# Fitting a nanobody to a molybdopterin converting factor

The molybdopterin converting factor from an unclassified Flavihumibacter poses a mixed chemical problem. Its site combines nonpolar strand residues, charged loop and helix residues, and a glycine-rich tail that offers much backbone and few side chains. A binder must cover the nonpolar surface without stranding polar groups.

Target sequence: MNSEINIMVFGQLAELTGSTSVRVNLPEDTESLKKLLLQQFPVLVNYNFIIAVDKRTITENSNLYEGATIAILPPFSGG

Starting nanobody: QVQLVETGGGLVQAGGSLRLSCAASGNTSSIVALGWYRQAPGKQRELVAAIYSGNYDVYADSVQGRFTISRDNAKNAVYLQMNSLTPEDTAVYFCNAIARSASSPGGYEYYWGQGTQVTVSS

Backbone model:
Amino acid sequence: MNSEINIMVFGQLAELTGSTSVRVNLPEDTESLKKLLLQQFPVLVNYNFIIAVDKRTITENSNLYEGATIAILPPFSGG
Amino acid sequence: QVQLVETGGGLVQAGGSLRLSCAASGNTSSIVALGWYRQAPGKQRELVAAIYSGNYDVYADSVQGRFTISRDNAKNAVYLQMNSLTPEDTAVYFCNAIARSASSPGGYEYYWGQGTQVTVSS
Repeated sequence: MNSEINIMVFGQLAELTGSTSVRVNLPEDTESLKKLLLQQFPVLVNYNFIIAVDKRTITENSNLYEGATIAILPPFSGG
Repeated sequence: QVQLVETGGGLVQAGGSLRLSCAASGNTSSIVALGWYRQAPGKQRELVAAIYSGNYDVYADSVQGRFTISRDNAKNAVYLQMNSLTPEDTAVYFCNAIARSASSPGGYEYYWGQGTQVTVSS
């Protein structure tokens, strides 16, 4: 249990995952987190989402640590 | 349908502060996030800050620590307090809403205000 983290899920992403909160084993980085989420919830492959760590949007692969606050969010508008 | 109206833009000297306001109306129950984007001349529009349902706020790295987004749920309004402004913050600032799509489950609809000019002089 010490290596699990809680991922907050917002907007219609919560309907796709079935919950506003998802628990996963702590991966090393945000790229690994994306892969783990897509494996656990294959429906997400058809929908864009973004990751925030400690309330900051990420633009590149970032390390994760215990205690980080992590969310997946509806994407910012592309147009 | 969601309508967004921005106020609070203007001219300010570097180091100064402004507060932008955005009021949402219409089908506001469909809104999952409200936020601010900006577009400087010749640049692509970029996210500045957003606040999601449940009061989860996020920021672009370039404004972290200087800008604060907040909302008044009773008024369906969102605010952007901008401190320590520099000329690089000069842009048209747009209020944005992300709403649930009624016609595409799992999808989103995006709504925009008309924009308000912020000009920071040196």

Numbering is sequential along each chain, not an antibody scheme, and every replacement is in the nanobody. All structures and outcomes here are computed, and none has been tested experimentally. Each design is made from the current lead, initially the starting nanobody, and compared with it.

## 1. N96→H + Y108→S

In CDR3, N96 grazes target S77, while Y108 lies against target Q12, P74 and P75. The pair is predicted to be neutral and is not kept. S108 trades that packing for a hydrogen bond to Q12, and binder I98 gains contact with target F76, which may compensate.

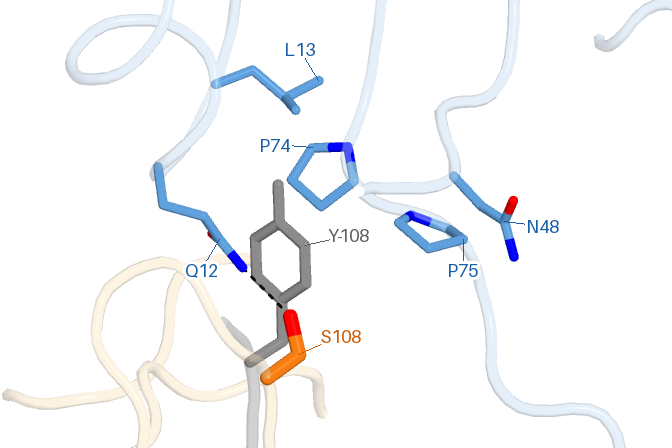
Y108→S near target Q12, P74 and P75, with the old side chain gray, the new one orange and the target blue. Each close-up shows one of several predicted models, with close polar atoms joined by dashes; the description keeps to bonds found in a majority of the models.

## 2. S101→T + Y108→V

S101 only brushes target Q12, which Y108 covers along with the two prolines. These replacements are predicted to be harmless, and the lead stands. T101 makes no stable contact, and V108 retains only Q12, suggesting that a ring at 108 is dispensable.

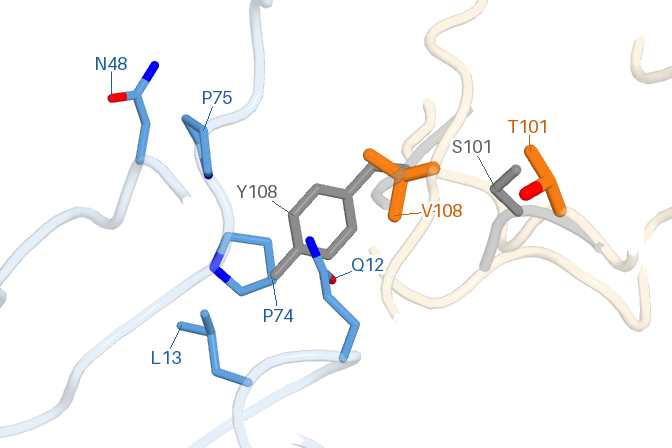
Y108→V + S101→T beside target Q12, P74 and P75.

## 3. S53→R + Y56→D

In CDR2, S53 skims target F10, and Y56 rests on target M8, F10, A52, K55, A71 and L73. This design is a far poorer predicted binder, with no reliable pose. Putting a small carboxylate on a largely nonpolar patch is the likely cost, although R53 may contribute.

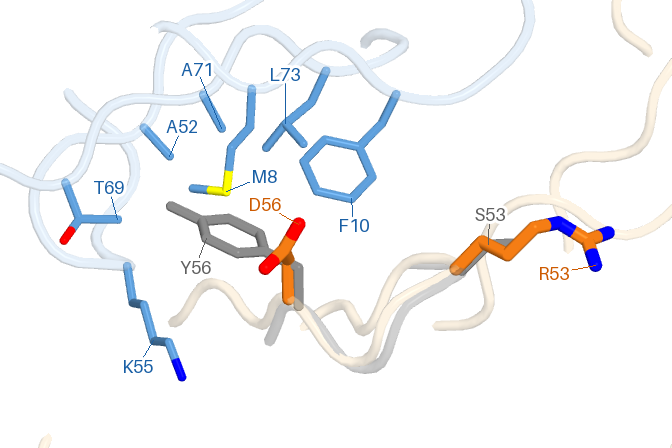
Y56→D + S53→R, laid onto the lead's pose, near target M8, F10, K55 and L73.

## 4. Y52→M + Y56→K + D57→F

Beside Y56, binder Y52 packs against target F10, L73 and P74 and hydrogen-bonds to the P74 backbone. D57 forms a salt bridge with target K55. The predicted effect is strongly negative, and the binding mode becomes uncertain. Both tyrosines and the charge pair disappear together, so their shares cannot be separated.

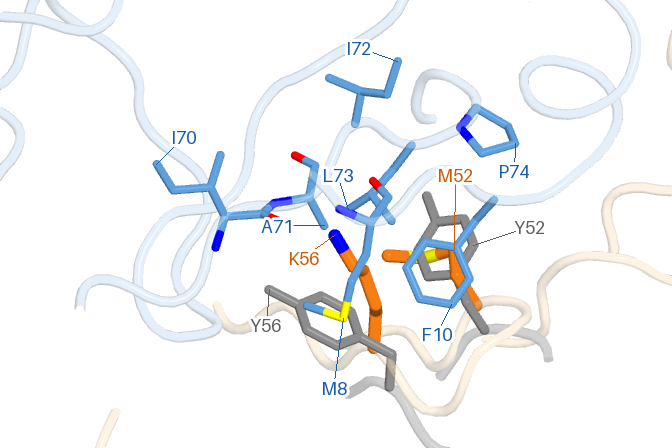
Y52→M and Y56→K, laid onto the lead's pose, near target M8, F10, L73 and P74.

## 5. S101→Q + Y110→M

S101 is at the margin of target Q12, whereas Y110 in CDR3 contacts target F76 and S77 and hydrogen-bonds to the P75 backbone. The combination is predicted to be harmful and yields no dependable pose. Methionine cannot make that hydrogen bond, though Q101 could also be responsible.

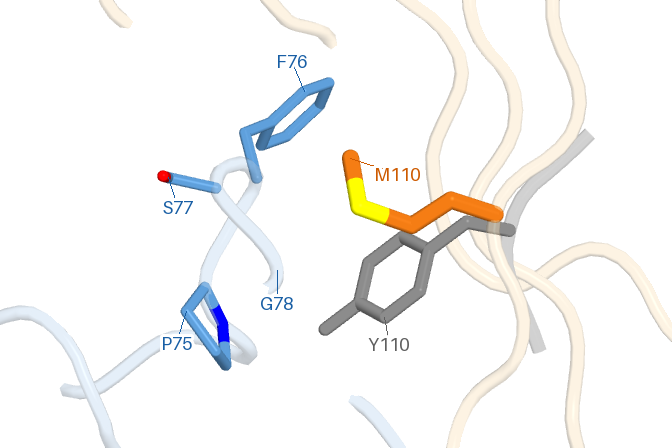
Y110→M beside target P75, F76 and S77.

## 6. N96→E + I98→L

N96 lightly contacts target S77, and I98 just reaches target P74 and P75. The pair is predicted to be beneficial and becomes the current lead. E96 packs against target F76 and hydrogen-bonds to both the side chain and backbone of S77, while L98 settles on P74 and F76. Together they probably match the tail's mixed polar and nonpolar character more closely.

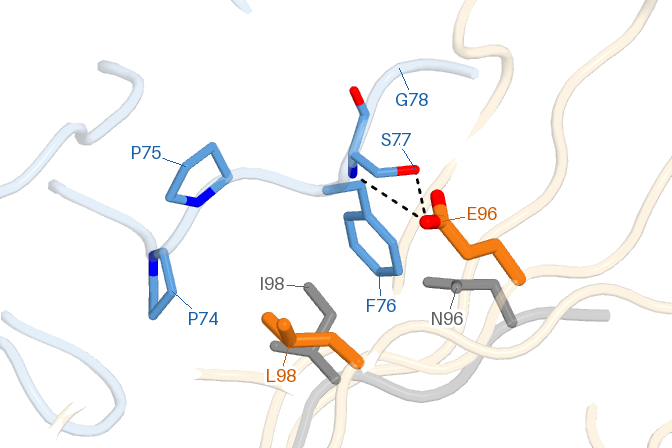
I98→L + N96→E along target P74 to G78.

## 7. A33→N + Y59→F

A33 in CDR1 now touches target F76, and Y59 in CDR2 pairs its backbone with those of target K55 and T57. The predicted effect is negative. F59 preserves the pairing, but N33 has no lasting contact, and binder A50 also leaves F76. Poorer enclosure of that ring is one possible cause.

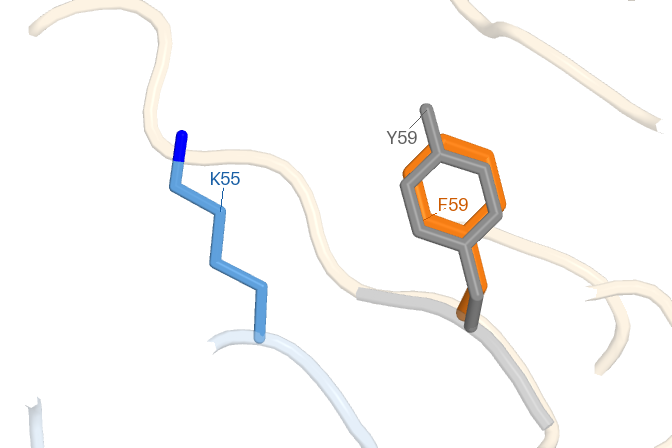
Y59→F beside target K55.

## 8. L34→F + Y59→L

L34 in CDR1 is at the fringe of target F76, and Y59 makes its backbone bonds to target K55 and T57. Predicted binding is essentially unchanged, so the lead remains. F34 stays peripheral, and L59 only grazes K55, suggesting that the backbone pairing can loosen at little cost.

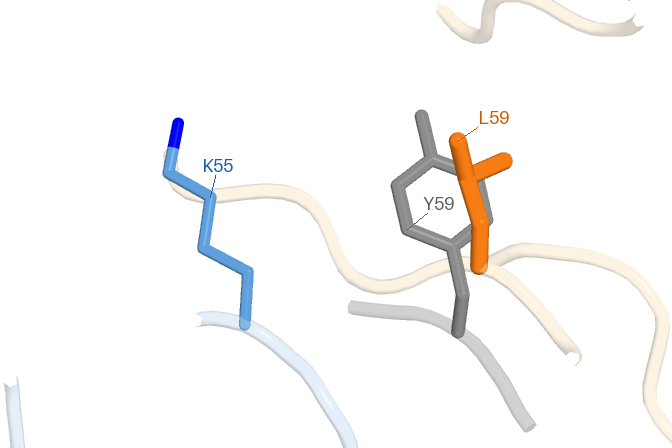
Y59→L beside target K55.

## 9. Y59→A + Y110→R

Y59 bonds to the backbone of target K55 and T57, while Y110 lies on target F76 and S77. The design is predicted to be neutral and is set aside. A59 keeps the pairing, which evidently needs no ring. R110 hydrogen-bonds to the target P75 backbone, perhaps offsetting the lost packing.

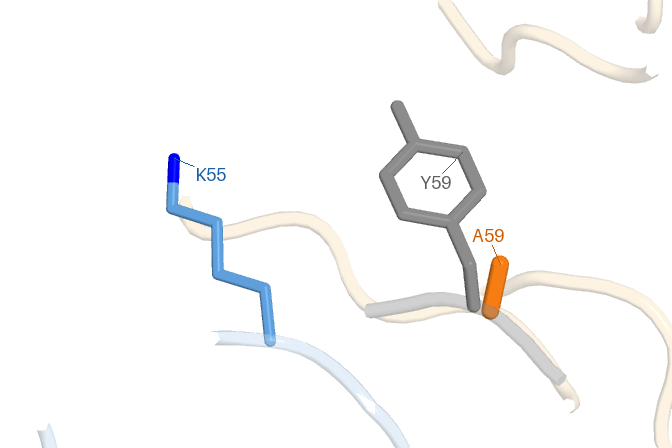
Y59→A beside target K55.

## 10. L34→P + G35→L + Y52→L

L34 and G35 border target F76, while Y52 spans target F10, L73, P74 and F76. This set is predicted to be highly deleterious, leaving no credible pose. Leucine lacks the ring and hydroxyl of Y52, and proline at 34 or added bulk at 35 could distort the nanobody itself.

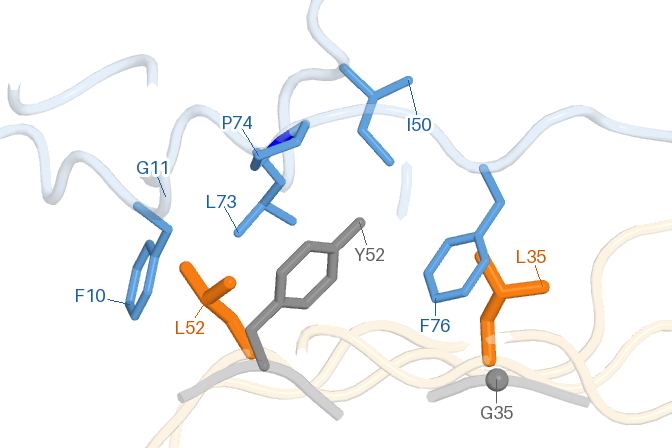
Y52→L and G35→L, laid onto the lead's pose, near target F10, P74 and F76.

## 11. Y59→F + E96→Q

Y59 pairs with target K55 and T57, and E96 touches target F76 and hydrogen-bonds to S77. The result is a poorer predicted binder. Q96 keeps the packing but loses the S77 bonds, perhaps because an amide accepts them less well than a carboxylate. F59 also loses its T57 bond, so the cause remains ambiguous.

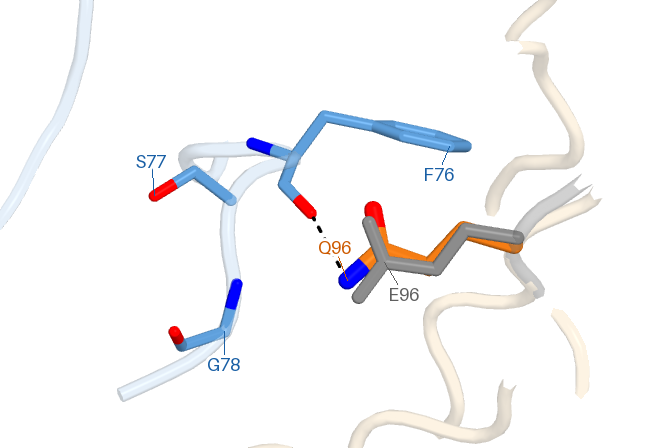
E96→Q near target F76, S77 and G78.

## 12. Y56→E + E96→D

Y56 covers the patch around target M8, F10 and L73, and E96 holds target S77. The pair is predicted to be very harmful, and no pose is trustworthy. As in designs 3 and 4, a charge replaces the ring at 56, the probable main cause. The shorter D96 may also fall short of S77.

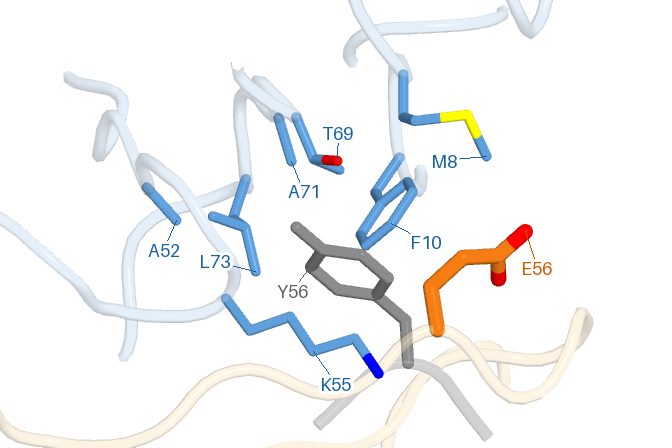
Y56→E near target M8, F10, K55 and L73.

## 13. A33→I + R100→Q + Y108→M

A33 contacts target F76, and Y108 contacts target Q12 and P74. R100 in CDR3 packs against Q12 and forms a salt bridge with target E15. Together the replacements are predicted to be deleterious. I33 adds contact with P74, M108 keeps only Q12, and Q100 loses the salt bridge. Since 108 tolerates other replacements, the lost bridge is a plausible cause, as is binder E96 losing a bond to S77.

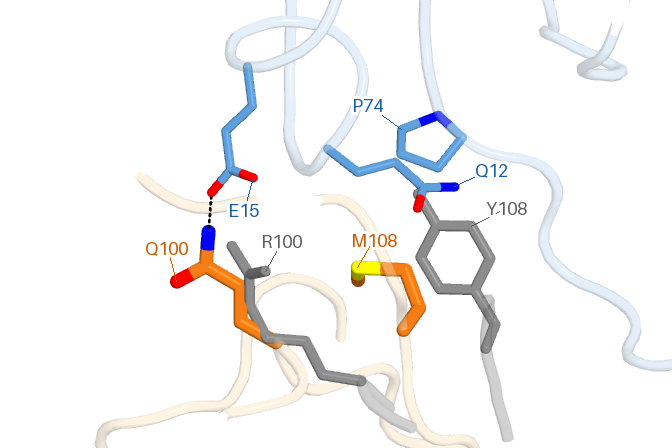
Y108→M and R100→Q near target Q12, E15 and P74.

## 14. L34→M + V58→A + G106→Y

L34 skims target F76, V58 in CDR2 lies on target K55, T57 and L73, and G106 in CDR3 scarcely reaches target Y47. This design is a better predicted binder and takes over as the current lead. M34 remains marginal and A58 keeps only K55, but Y106 spreads across target E15, L16 and Y47. That newly covered surface is the likeliest source of the gain, though it is not tested alone.

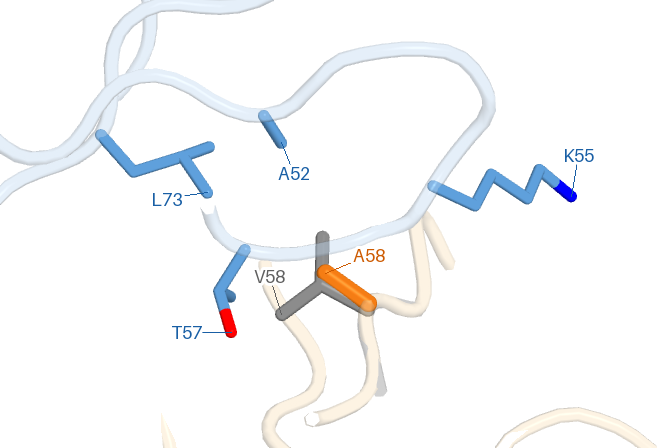
V58→A near target K55, T57 and L73.

## 15. Y52→R + Y110→F

Y52 sits on target F10, L73, P74 and F76 and bonds to the P74 backbone, while Y110 contacts target F76 and S77. The predicted effect is severely negative, with no convincing pose. Arginine probably suits this nonpolar surface badly, although losing the hydroxyl at 110 may matter too.

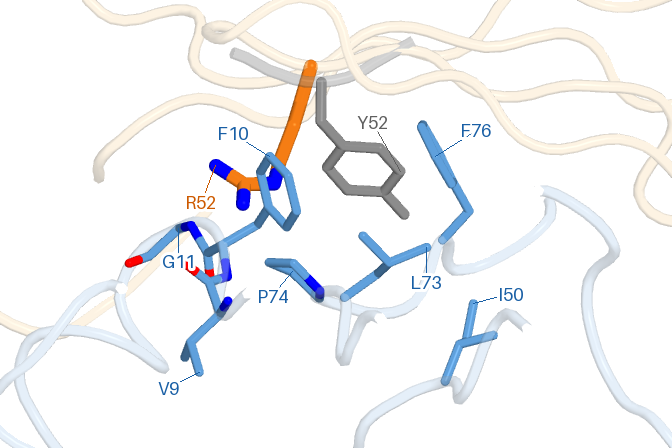
Y52→R, laid onto the lead's pose, near target F10, L73, P74 and F76.

## 16. V32→D + N55→D

Neither V32 in CDR1 nor N55 in CDR2 has a persistent target contact in the current lead. The pair is predicted to be helpful and is carried forward. D32 brushes target G11 and Q12, D55 makes no stable contact, and the backbone of binder G107 gains a hydrogen bond to Q12. These contacts do little to explain the gain, which may be indirect.

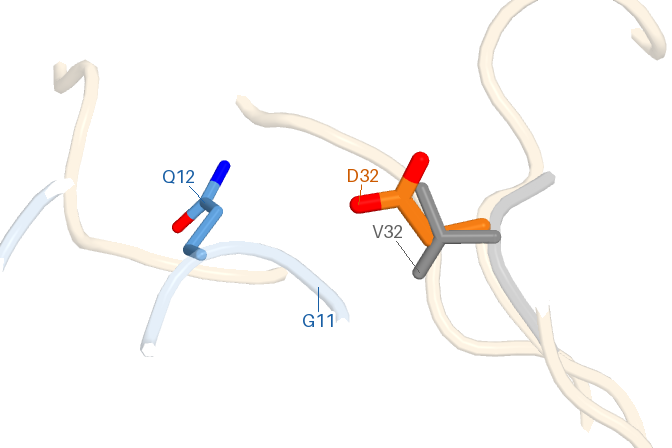
V32→D beside target G11 and Q12.

## 17. L98→S + Y110→L

L98 packs against target P74 and F76, and Y110 against target F76 and S77. The design is a much poorer predicted binder. S98 loses P74, L110 loses F76, and binder E96 no longer bonds to the target G78 backbone. Shrinking two neighbouring side chains probably loosens the hold on the tail.

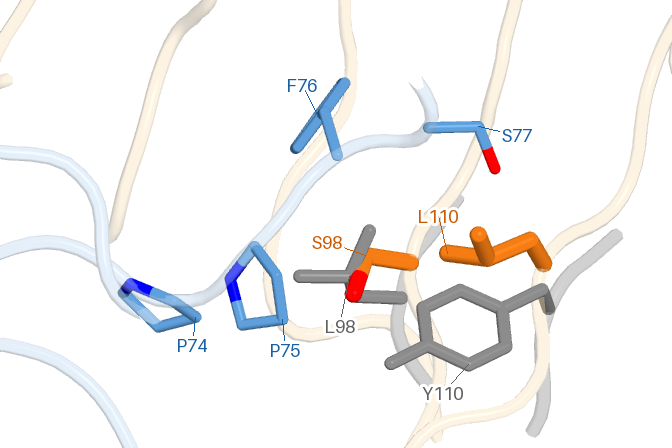
Y110→L + L98→S along target P74 to S77.

## 18. D32→L + Y59→H

D32 lies at the edge of target G11 and Q12, and Y59 pairs with target K55 and T57. These replacements are predicted to be harmful, so the lead is retained. L32 packs against Q12, and H59 adds contacts with target K55 and R56, while binder Y108 loses a hydrogen bond to the Q12 backbone. Losing that bond or the charge at 32 may outweigh the added contacts.

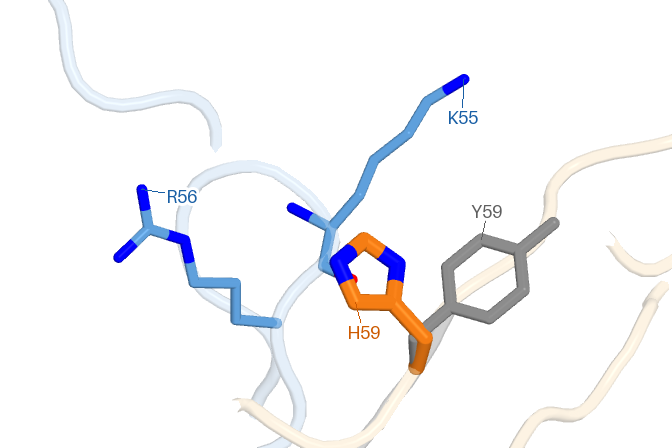
Y59→H near target K55 and R56.

## What this target asks of a binder

The best design is design 16, a far better predicted binder than the start, with a confidently modelled interface. It carries V32→D + L34→M + N55→D + V58→A + N96→E + I98→L + G106→Y.

Final sequence: QVQLVETGGGLVQAGGSLRLSCAASGNTSSIDAMGWYRQAPGKQRELVAAIYSGDYDAYADSVQGRFTISRDNAKNAVYLQMNSLTPEDTAVYFCEALARSASSPYGYEYYWGQGTQVTVSS

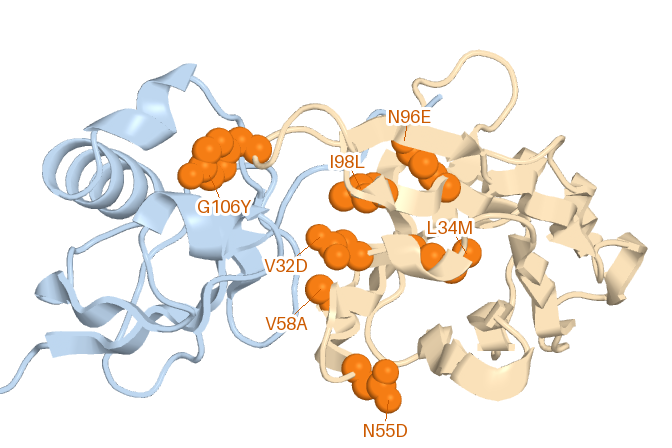
The final complex, with the target pale blue, the nanobody pale orange and side chains that differ from the start as orange spheres.

The predictions favor tyrosines at binder positions 52 and 56, covering the nonpolar surface around target F10 and L73, with D57 pairing with target K55 alongside. At the tail, they favor enclosing target F76 with binder Y37, L47, A50, L98 and Y110, while glutamate at 96 hydrogen-bonds to target S77 and G78. A large aromatic at 106, reaching target L16 and Y47, and aspartates at 32 and 55 accompany further predicted gains.

Positions 59 and 108 tolerate some smaller side chains, although every design with F59 or H59 fares worse. The predictions argue against charged residues at 56, replacing Y52, removing the charge of E96 or R100, and shrinking 98 and 110 together. Because the replacements all come in combination, these preferences remain inferences.